# Side-chain requirements of an antibody interface with a bacterial DUF2442 protein

The target is a bacterial DUF2442 domain-containing protein, and the sequence used here may represent a single domain of it. The site of interest spans helices, strands and loops, and combines acidic side chains with aromatic and aliphatic ones. The binder is an antibody Fv.

Target sequence: MIQGKSVEINENYLQIEVMDGRIISIPLSWYTPLVLASSEQREQFRFIARNTMIEWEDLDLHLDIEEMFRVNLEQAA

Starting design: VH: QVQLVQSGAEVKKPGASVKVSCKASGYTFTDHSIHWVRQAPGQGLEWMGRIVIKYNVIKYAPRLQDRVTMTRDTSTSTVYMELSSLRSEDTAVYYCARREDTSMDYWGQGTTVTVSS VL: DVVMTQSPLSLPVTLGQPASISCKSSQSLYYGGGAGNLNWFQQRPGQSPRRLIYWISTRASGVPDRFSGSGSGTDFTLKISRVEAEDVGVYYCMQRLYSPRTFGQGTRLEIK

Backbone model:
Amino acid sequence: MIQGKSVEINENYLQIEVMDGRIISIPLSWYTPLVLASSEQREQFRFIARNTMIEWEDLDLHLDIEEMFRVNLEQAA
Amino acid sequence: QVQLVQSGAEVKKPGASVKVSCKASGYTFTDHSIHWVRQAPGQGLEWMGRIVIKYNVIKYAPRLQDRVTMTRDTSTSTVYMELSSLRSEDTAVYYCARREDTSMDYWGQGTTVTVSS
Amino acid sequence: DVVMTQSPLSLPVTLGQPASISCKSSQSLYYGGGAGNLNWFQQRPGQSPRRLIYWISTRASGVPDRFSGSGSGTDFTLKISRVEAEDVGVYYCMQRLYSPRTFGQGTRLEIK
Repeated sequence: MIQGKSVEINENYLQIEVMDGRIISIPLSWYTPLVLASSEQREQFRFIARNTMIEWEDLDLHLDIEEMFRVNLEQAA
Repeated sequence: QVQLVQSGAEVKKPGASVKVSCKASGYTFTDHSIHWVRQAPGQGLEWMGRIVIKYNVIKYAPRLQDRVTMTRDTSTSTVYMELSSLRSEDTAVYYCARREDTSMDYWGQGTTVTVSS
Repeated sequence: DVVMTQSPLSLPVTLGQPASISCKSSQSLYYGGGAGNLNWFQQRPGQSPRRLIYWISTRASGVPDRFSGSGSGTDFTLKISRVEAEDVGVYYCMQRLYSPRTFGQGTRLEIK
């Protein structure tokens, strides 16, 4: 079980720090709802499910942190 | 304890409006969205929309968006749903429900709205 | 709108026997990196709906372990391993990936 600690979003990346000290950076372009969102909407997130998921409720976007570490070239297809 | 207490039953004529209230207690009101779902007699459930309380951001079901308005009053921890231009097919039980973990975890007791000529 | 199709719509079951309810979506509910997008609700006679299963297979608090959910993509299943009298009611699946949220037609479970 991988639990999120913090989220950072810039123009190029979604970055998630997890409780075990790792940081994953995902190109923001993978998540169209985040690309199209305002800076205020991007900040309107919360951790749910004992911090295993990130929710942007206004964007209807829900990410499973463990699945984000599992994503690879097959996911992009 | 989480509770959602709705206003009482309403009888309306076609063309009128109805405003149903949903008072929340037992949690931090601004931390959860409220969804509205209705159920016509003997029928299934229809999602009407939701309001994200903290940011006052609303999404309506497209079928209803020209007749439904959702508002909130954070000072009283209350959400309102108003449906205008009522028709007989709007006769239903109207539920509010709190969102948690991407699902509706607590539901109000329901408000029966009857539209009859 | 995404259409959720439940079967059967009426499910008479003998007490103590298993029951199974199918829910099929008109579009895949898979979203890479996303949480499960299929929920189940129970509505007992004369009551408000209550949350039963969320994220496809996670039981809500207070839901007996005889209830289980499974599935992926377009095909989802709710199972009751041993039906009890209090299980009488209507069961609805709901998808939450697409707007508007849509429910299945409901499956009425009855004791025969």

Residues are numbered sequentially along each chain, and binder residues are labelled heavy or light. On the target, the site comprises W30, E57, D58, L59, E67, M68 and Q75 in helices; R46, I48, M53, E55 and D60 to D64 in strands; and Y31, Q44, A49, V71 and N72 in loops.

Every structure and outcome described here comes from a structure prediction model, and binding has not been measured. Each trial makes a replacement in the best design so far and is compared with that design. The model cannot place the starting design on the target with confidence.

## 1. Heavy K59->T

Heavy K59->T, in CDR-H2, is inferior by the score to the starting design. A long, positively charged side chain gives way to a short, neutral one. Losing positive charge may be unfavorable against an acidic site, but neither design is placed reliably enough for contacts to explain the result. Heavy K59 is retained.

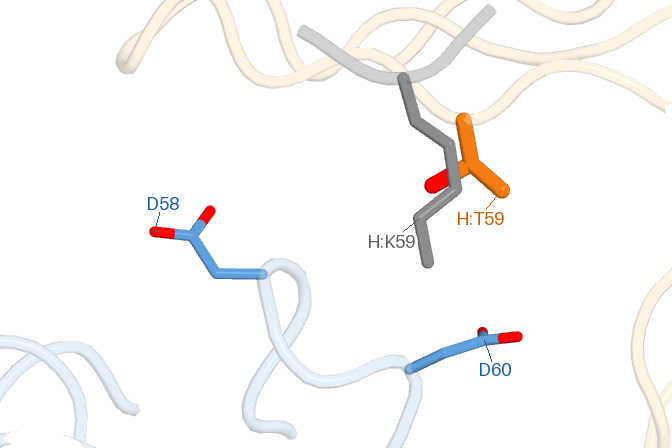
Heavy K59->T is shown with target D58 and D60, with the old side chain in gray, the new one in orange and target residues in blue. Throughout, dashed lines are the polar contacts of just the one model drawn; the text follows the consensus of the predictions, so the two can differ.

## 2. Light W55->Y

The CDR-L2 replacement light W55->Y is predicted to be tolerated, with no clear gain or loss. The tyrosine rests against target M53, a reasonable pairing of an aromatic ring with a flexible, nonpolar side chain. The uncertain starting complex offers no tryptophan contacts for comparison. The starting design remains the best design so far.

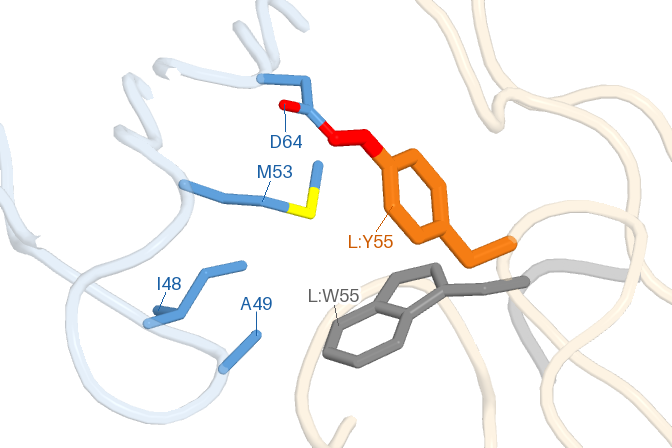
Light W55->Y is shown with target I48, A49, M53 and D64.

## 3. Heavy Y55->T

With heavy Y55->T in CDR-H2, the design is more likely to bind, by the model. The Fv now has a defined position, in which the threonine lies against target D58 and forms a hydrogen bond to it. Both tyrosine and threonine carry a hydroxyl, so reach may be what matters: threonine holds its donor close to the backbone, whereas tyrosine projects it beyond a bulky ring. The replacement is carried forward.

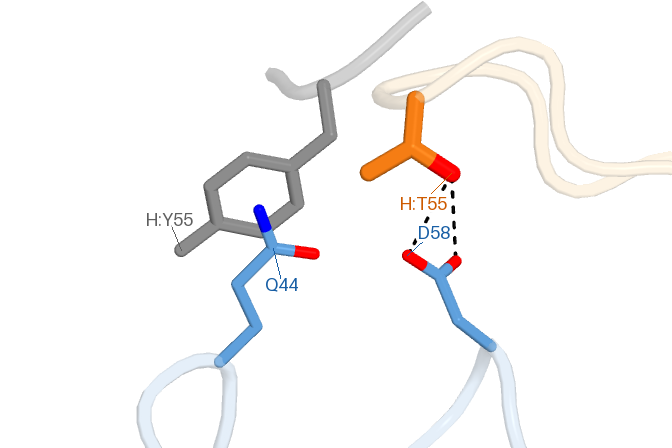
Heavy Y55->T is shown with target Q44 and D58.

## 4. Light W55->G

Light W55->G leaves the design about level by the score. The tryptophan contacts target M53, while glycine makes no persistent contact. Meanwhile, light A35 settles against target H62 and L63, and light Y31 exchanges its contact with target L61 for a hydrogen bond to the backbone of target W30. These adjustments may offset the loss, and together with the tyrosine result they suggest that this CDR-L2 position is permissive. Light W55 is kept.

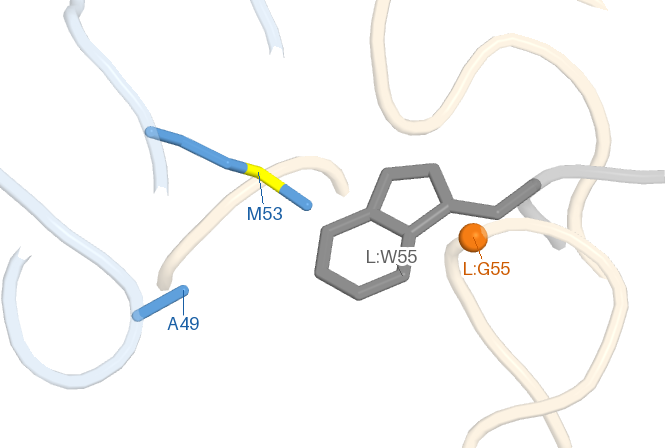
Light W55->G is shown with target A49 and M53.

## 5. Heavy T55->V

Heavy T55->V is predicted to be damaging. Threonine hydrogen bonds to target D58, but with valine the model no longer settles on a reliable complex. The two side chains have nearly the same shape, with a methyl in valine taking the place of the hydroxyl. Since tyrosine is also inferior, the position appears to need both compactness and a hydrogen bond donor. Heavy T55 stays.

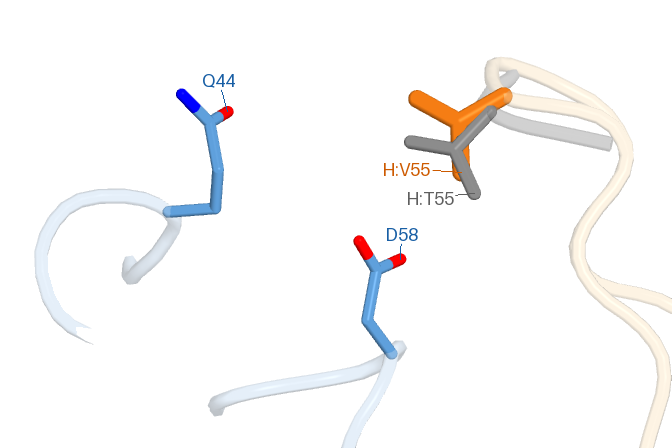
Heavy T55->V is shown with target Q44 and D58.

## 6. Light G34->I

In CDR-L1, light G34->I is far superior by the score. Glycine only grazes target H62 and L63, whereas isoleucine nestles against target Y31 and L61. Light Y31 also gives up target L61, coming to lie against target W30 and hydrogen bonding to its backbone. The large gain plausibly reflects a branched hydrocarbon covering nonpolar surface that glycine cannot reach, helped by the adjustment of the nearby tyrosine. This variant becomes the best design so far.

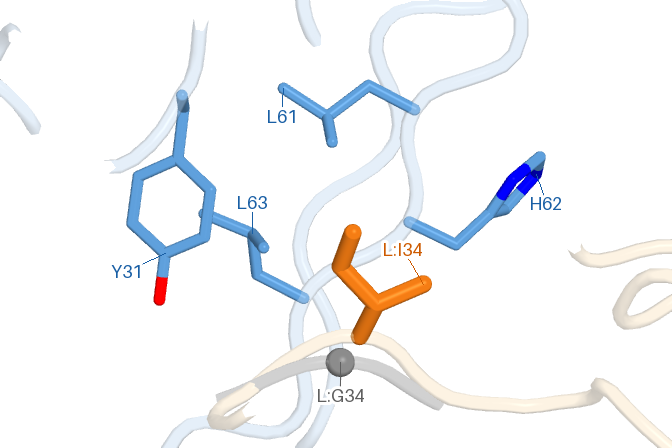
Light G34->I is shown with target Y31, L61, H62 and L63.

## 7. Light G32->D

Light G32->D, in the same loop, makes the design less likely to bind, by the model. Both residues form a hydrogen bond to target Y31 through their backbone, so the contacts do not account for the decline. One possibility is that a carboxylate is poorly accommodated beside nonpolar surface on an already acidic target. The replacement is discarded.

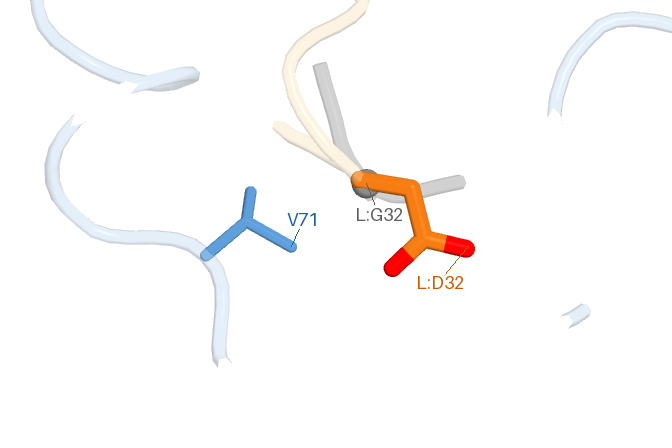
Light G32->D is shown with target V71.

## 8. Light G32->P

Light G32->P is predicted to be advantageous. Proline preserves the backbone hydrogen bond to target Y31 and adds contact with target W30, although light A35 loses touch with target M53 and light W55 with target A49. Proline rings pair well with aromatic faces and also restrict backbone motion. Either property could explain its advantage over flexible glycine and charged aspartate. Light P32 is carried forward.

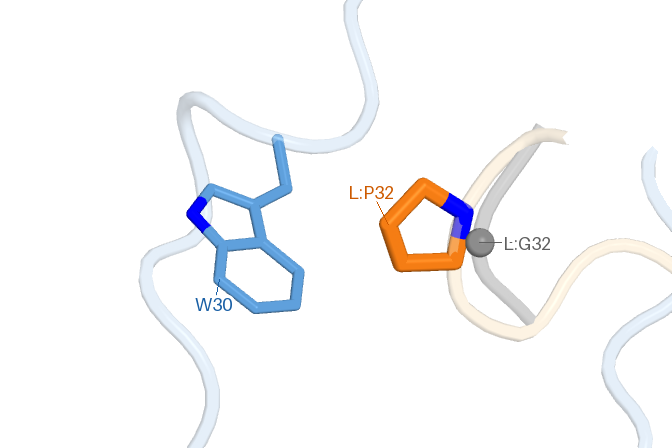
Light G32->P is shown with target W30.

## 9. Light Y31->R

By the score, light Y31->R is inferior to the best design so far. This CDR-L1 tyrosine lies against target W30 and Y31 and hydrogen bonds to the backbone of target W30, whereas arginine finds no lasting partner. Although arginine can donate hydrogen bonds, its flexible, charged side chain seems a poor substitute for a ring on this aromatic surface. Light Y31 is retained.

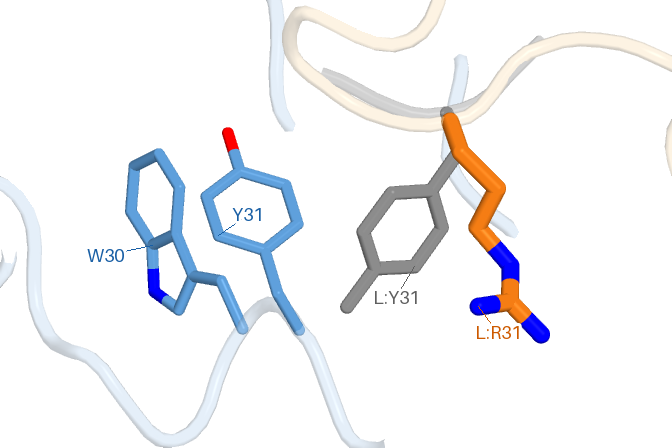
Light Y31->R is shown with target W30 and Y31.

## 10. Light Y31->F

The design bearing light Y31->F is less likely to bind, by the model. Phenylalanine maintains the contacts with target W30 and Y31, but lacks the hydroxyl that bonds to the target backbone. Taken with the arginine result, this suggests that the position needs a ring and a precisely placed donor together, as tyrosine provides. The best design so far is unchanged.

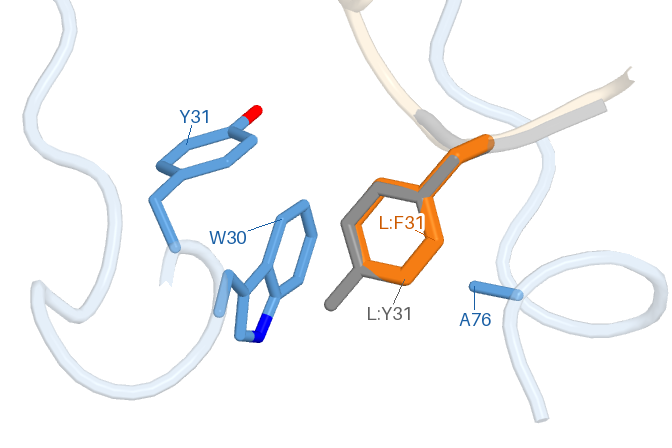
Light Y31->F is shown with target W30, Y31 and A76.

## 11. Light G36->K

Light G36->K, in CDR-L1, is superior by the score. Neither residue makes sustained contact with the target, and the changes occur elsewhere. Light A35 gains contact with target M53 and H62, and light W55 with target A49. Conversely, light I34 parts from target L61, and light R96 loses a hydrogen bond to the backbone of target D60.

These mixed changes give no clear explanation. Lysine may alter the preferred shape of the loop or attract the acidic target from a distance. The replacement is carried forward.

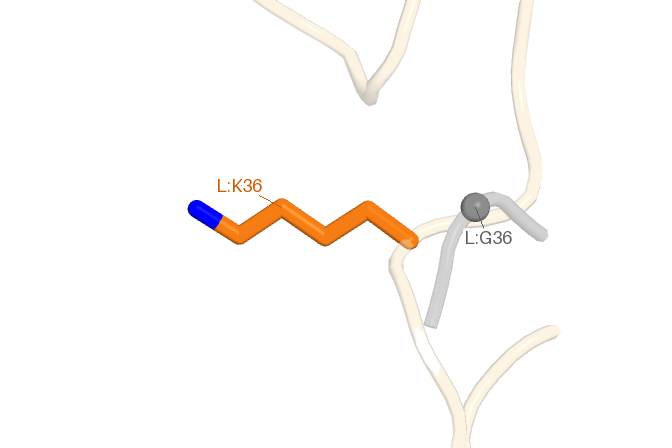
Light G36->K is shown, with no target residue near enough to be drawn.

## 12. Light I34->S

Light I34->S is predicted to be damaging. Isoleucine now sits against target Y31 and L63, while serine merely brushes target H62, L63, D64 and E67. Light Y31 returns to target L61, losing both its packing and its hydrogen bond with target W30. This resembles the arrangement with glycine at light position 34, suggesting that nonpolar bulk here both covers the target and helps position the tyrosine. Light I34 is kept.

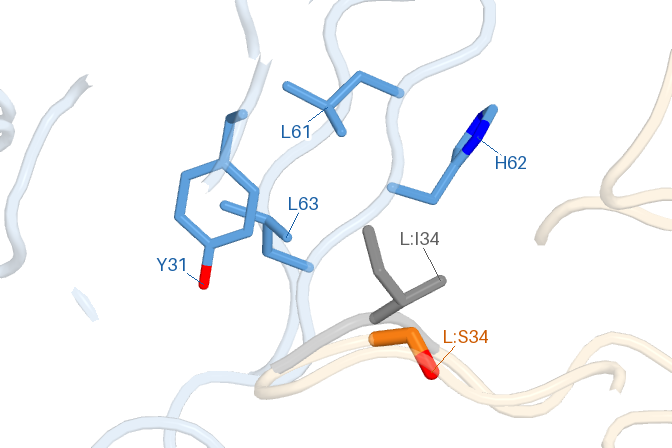
Light I34->S is shown with target Y31, L61, H62 and L63.

## 13. Heavy R99->N

In CDR-H3, heavy R99->N is predicted to be tolerated, without improvement. Arginine forms salt bridges with target E55 and E57, but also lies near the positive charge of target R46. Asparagine makes only glancing contact with target E57. At target D60, light R96 gains a salt bridge, while heavy R50 loses one and heavy K59 loses its packing. Relief of repulsion and the new charge pair may balance these losses. Heavy R99 remains.

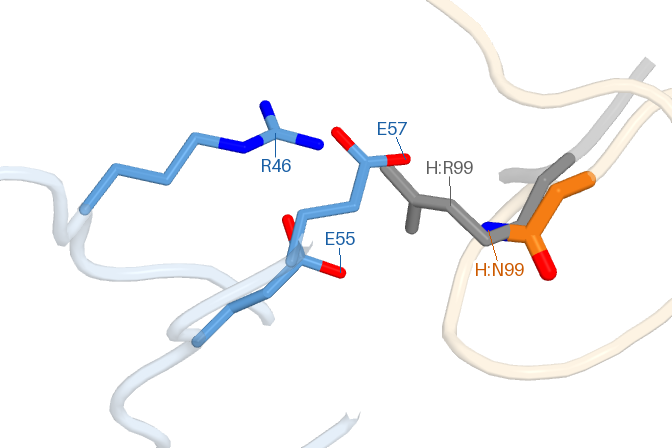
Heavy R99->N is shown with target R46, E55 and E57.

## 14. Heavy V52->H

After heavy V52->H in CDR-H2, the design is about as likely to bind as before, by the model. Valine contacts target E57; histidine keeps that contact, extends to target D58 and hydrogen bonds to it. The added interaction brings no clear benefit, perhaps because burying polar groups costs them their hydrogen bonds to water. Heavy V52 is retained.

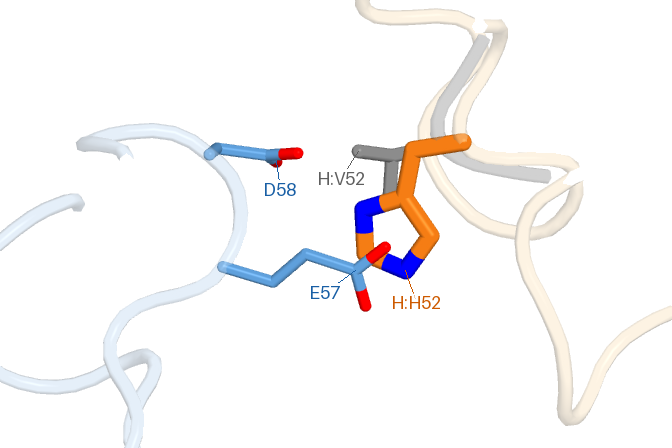
Heavy V52->H is shown with target E57 and D58.

## 15. Heavy S33->Y

Heavy S33->Y, in CDR-H1, is neither superior nor inferior by the score. Serine hydrogen bonds to target E57 through both backbone and side chain. Tyrosine instead bonds to target R46 and E55 and lies against target E55 and E57.

Heavy R50 gains packing and a salt bridge with target E57, but loses its bond to that residue's backbone and its salt bridge with target D60. Heavy D101 reaches target I48, and heavy T55 loses its hydrogen bond to target D58. One polar network appears to replace another of similar value, and heavy S33 is kept.

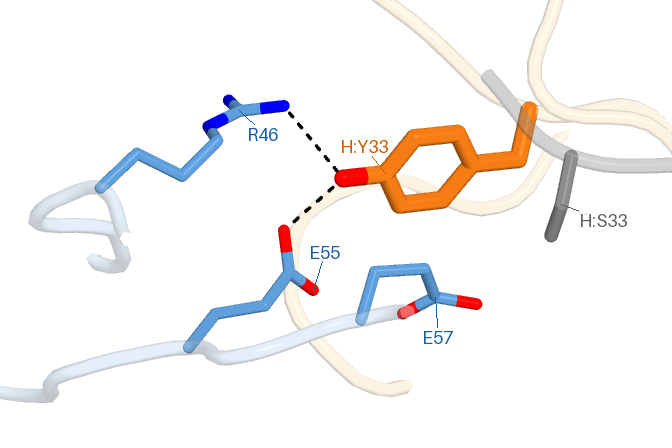
Heavy S33->Y is shown with target R46, E55 and E57.

## The final design and the preferences of the site

The best design overall is that of trial 11, carrying heavy Y55->T + light G32->P + light G34->I + light G36->K. It is far superior to the starting design by the score, and its interface is predicted with confidence.

Final design: VH: QVQLVQSGAEVKKPGASVKVSCKASGYTFTDHSIHWVRQAPGQGLEWMGRIVIKTNVIKYAPRLQDRVTMTRDTSTSTVYMELSSLRSEDTAVYYCARREDTSMDYWGQGTTVTVSS VL: DVVMTQSPLSLPVTLGQPASISCKSSQSLYYPGIAKNLNWFQQRPGQSPRRLIYWISTRASGVPDRFSGSGSGTDFTLKISRVEAEDVGVYYCMQRLYSPRTFGQGTRLEIK

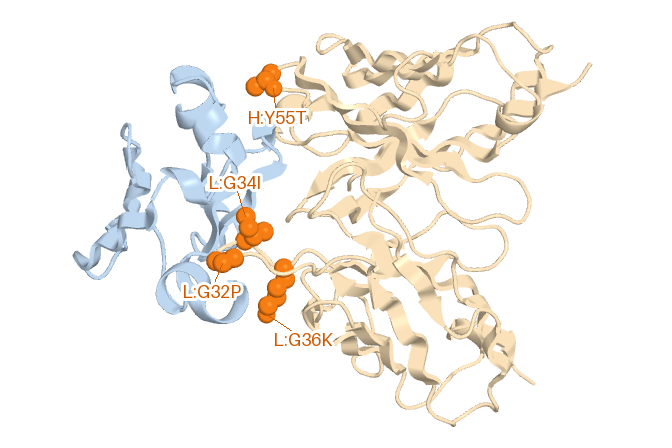
The whole final complex is shown with the target in pale blue, the binder in pale orange and the side chains that differ from the start as orange spheres.

Against the aromatic and nonpolar surface around target W30, Y31 and L63, the predictions favor a CDR-L1 with tyrosine at light 31, proline at light 32 and a bulky nonpolar residue, here isoleucine, at light 34. Light G33 and A35 add backbone-to-backbone hydrogen bonds with target D64 and H62, respectively. Lysine is preferred to glycine at light 36 despite lacking a direct partner.

Against the acidic surface, the predictions favor hydrogen bond donors and positive charge: a compact hydroxyl-bearing residue at heavy 55 for target D58, and lysine at heavy 59, which joins heavy R50 and light R101 in pairing with target D60. Heavy 33, 52 and 99 and light 55 also contact the target, but accept the alternatives tried. The predictions disfavor arginine or phenylalanine at light 31, aspartate or glycine at light 32, small residues at light 34, tyrosine or valine at heavy 55, and threonine at heavy 59.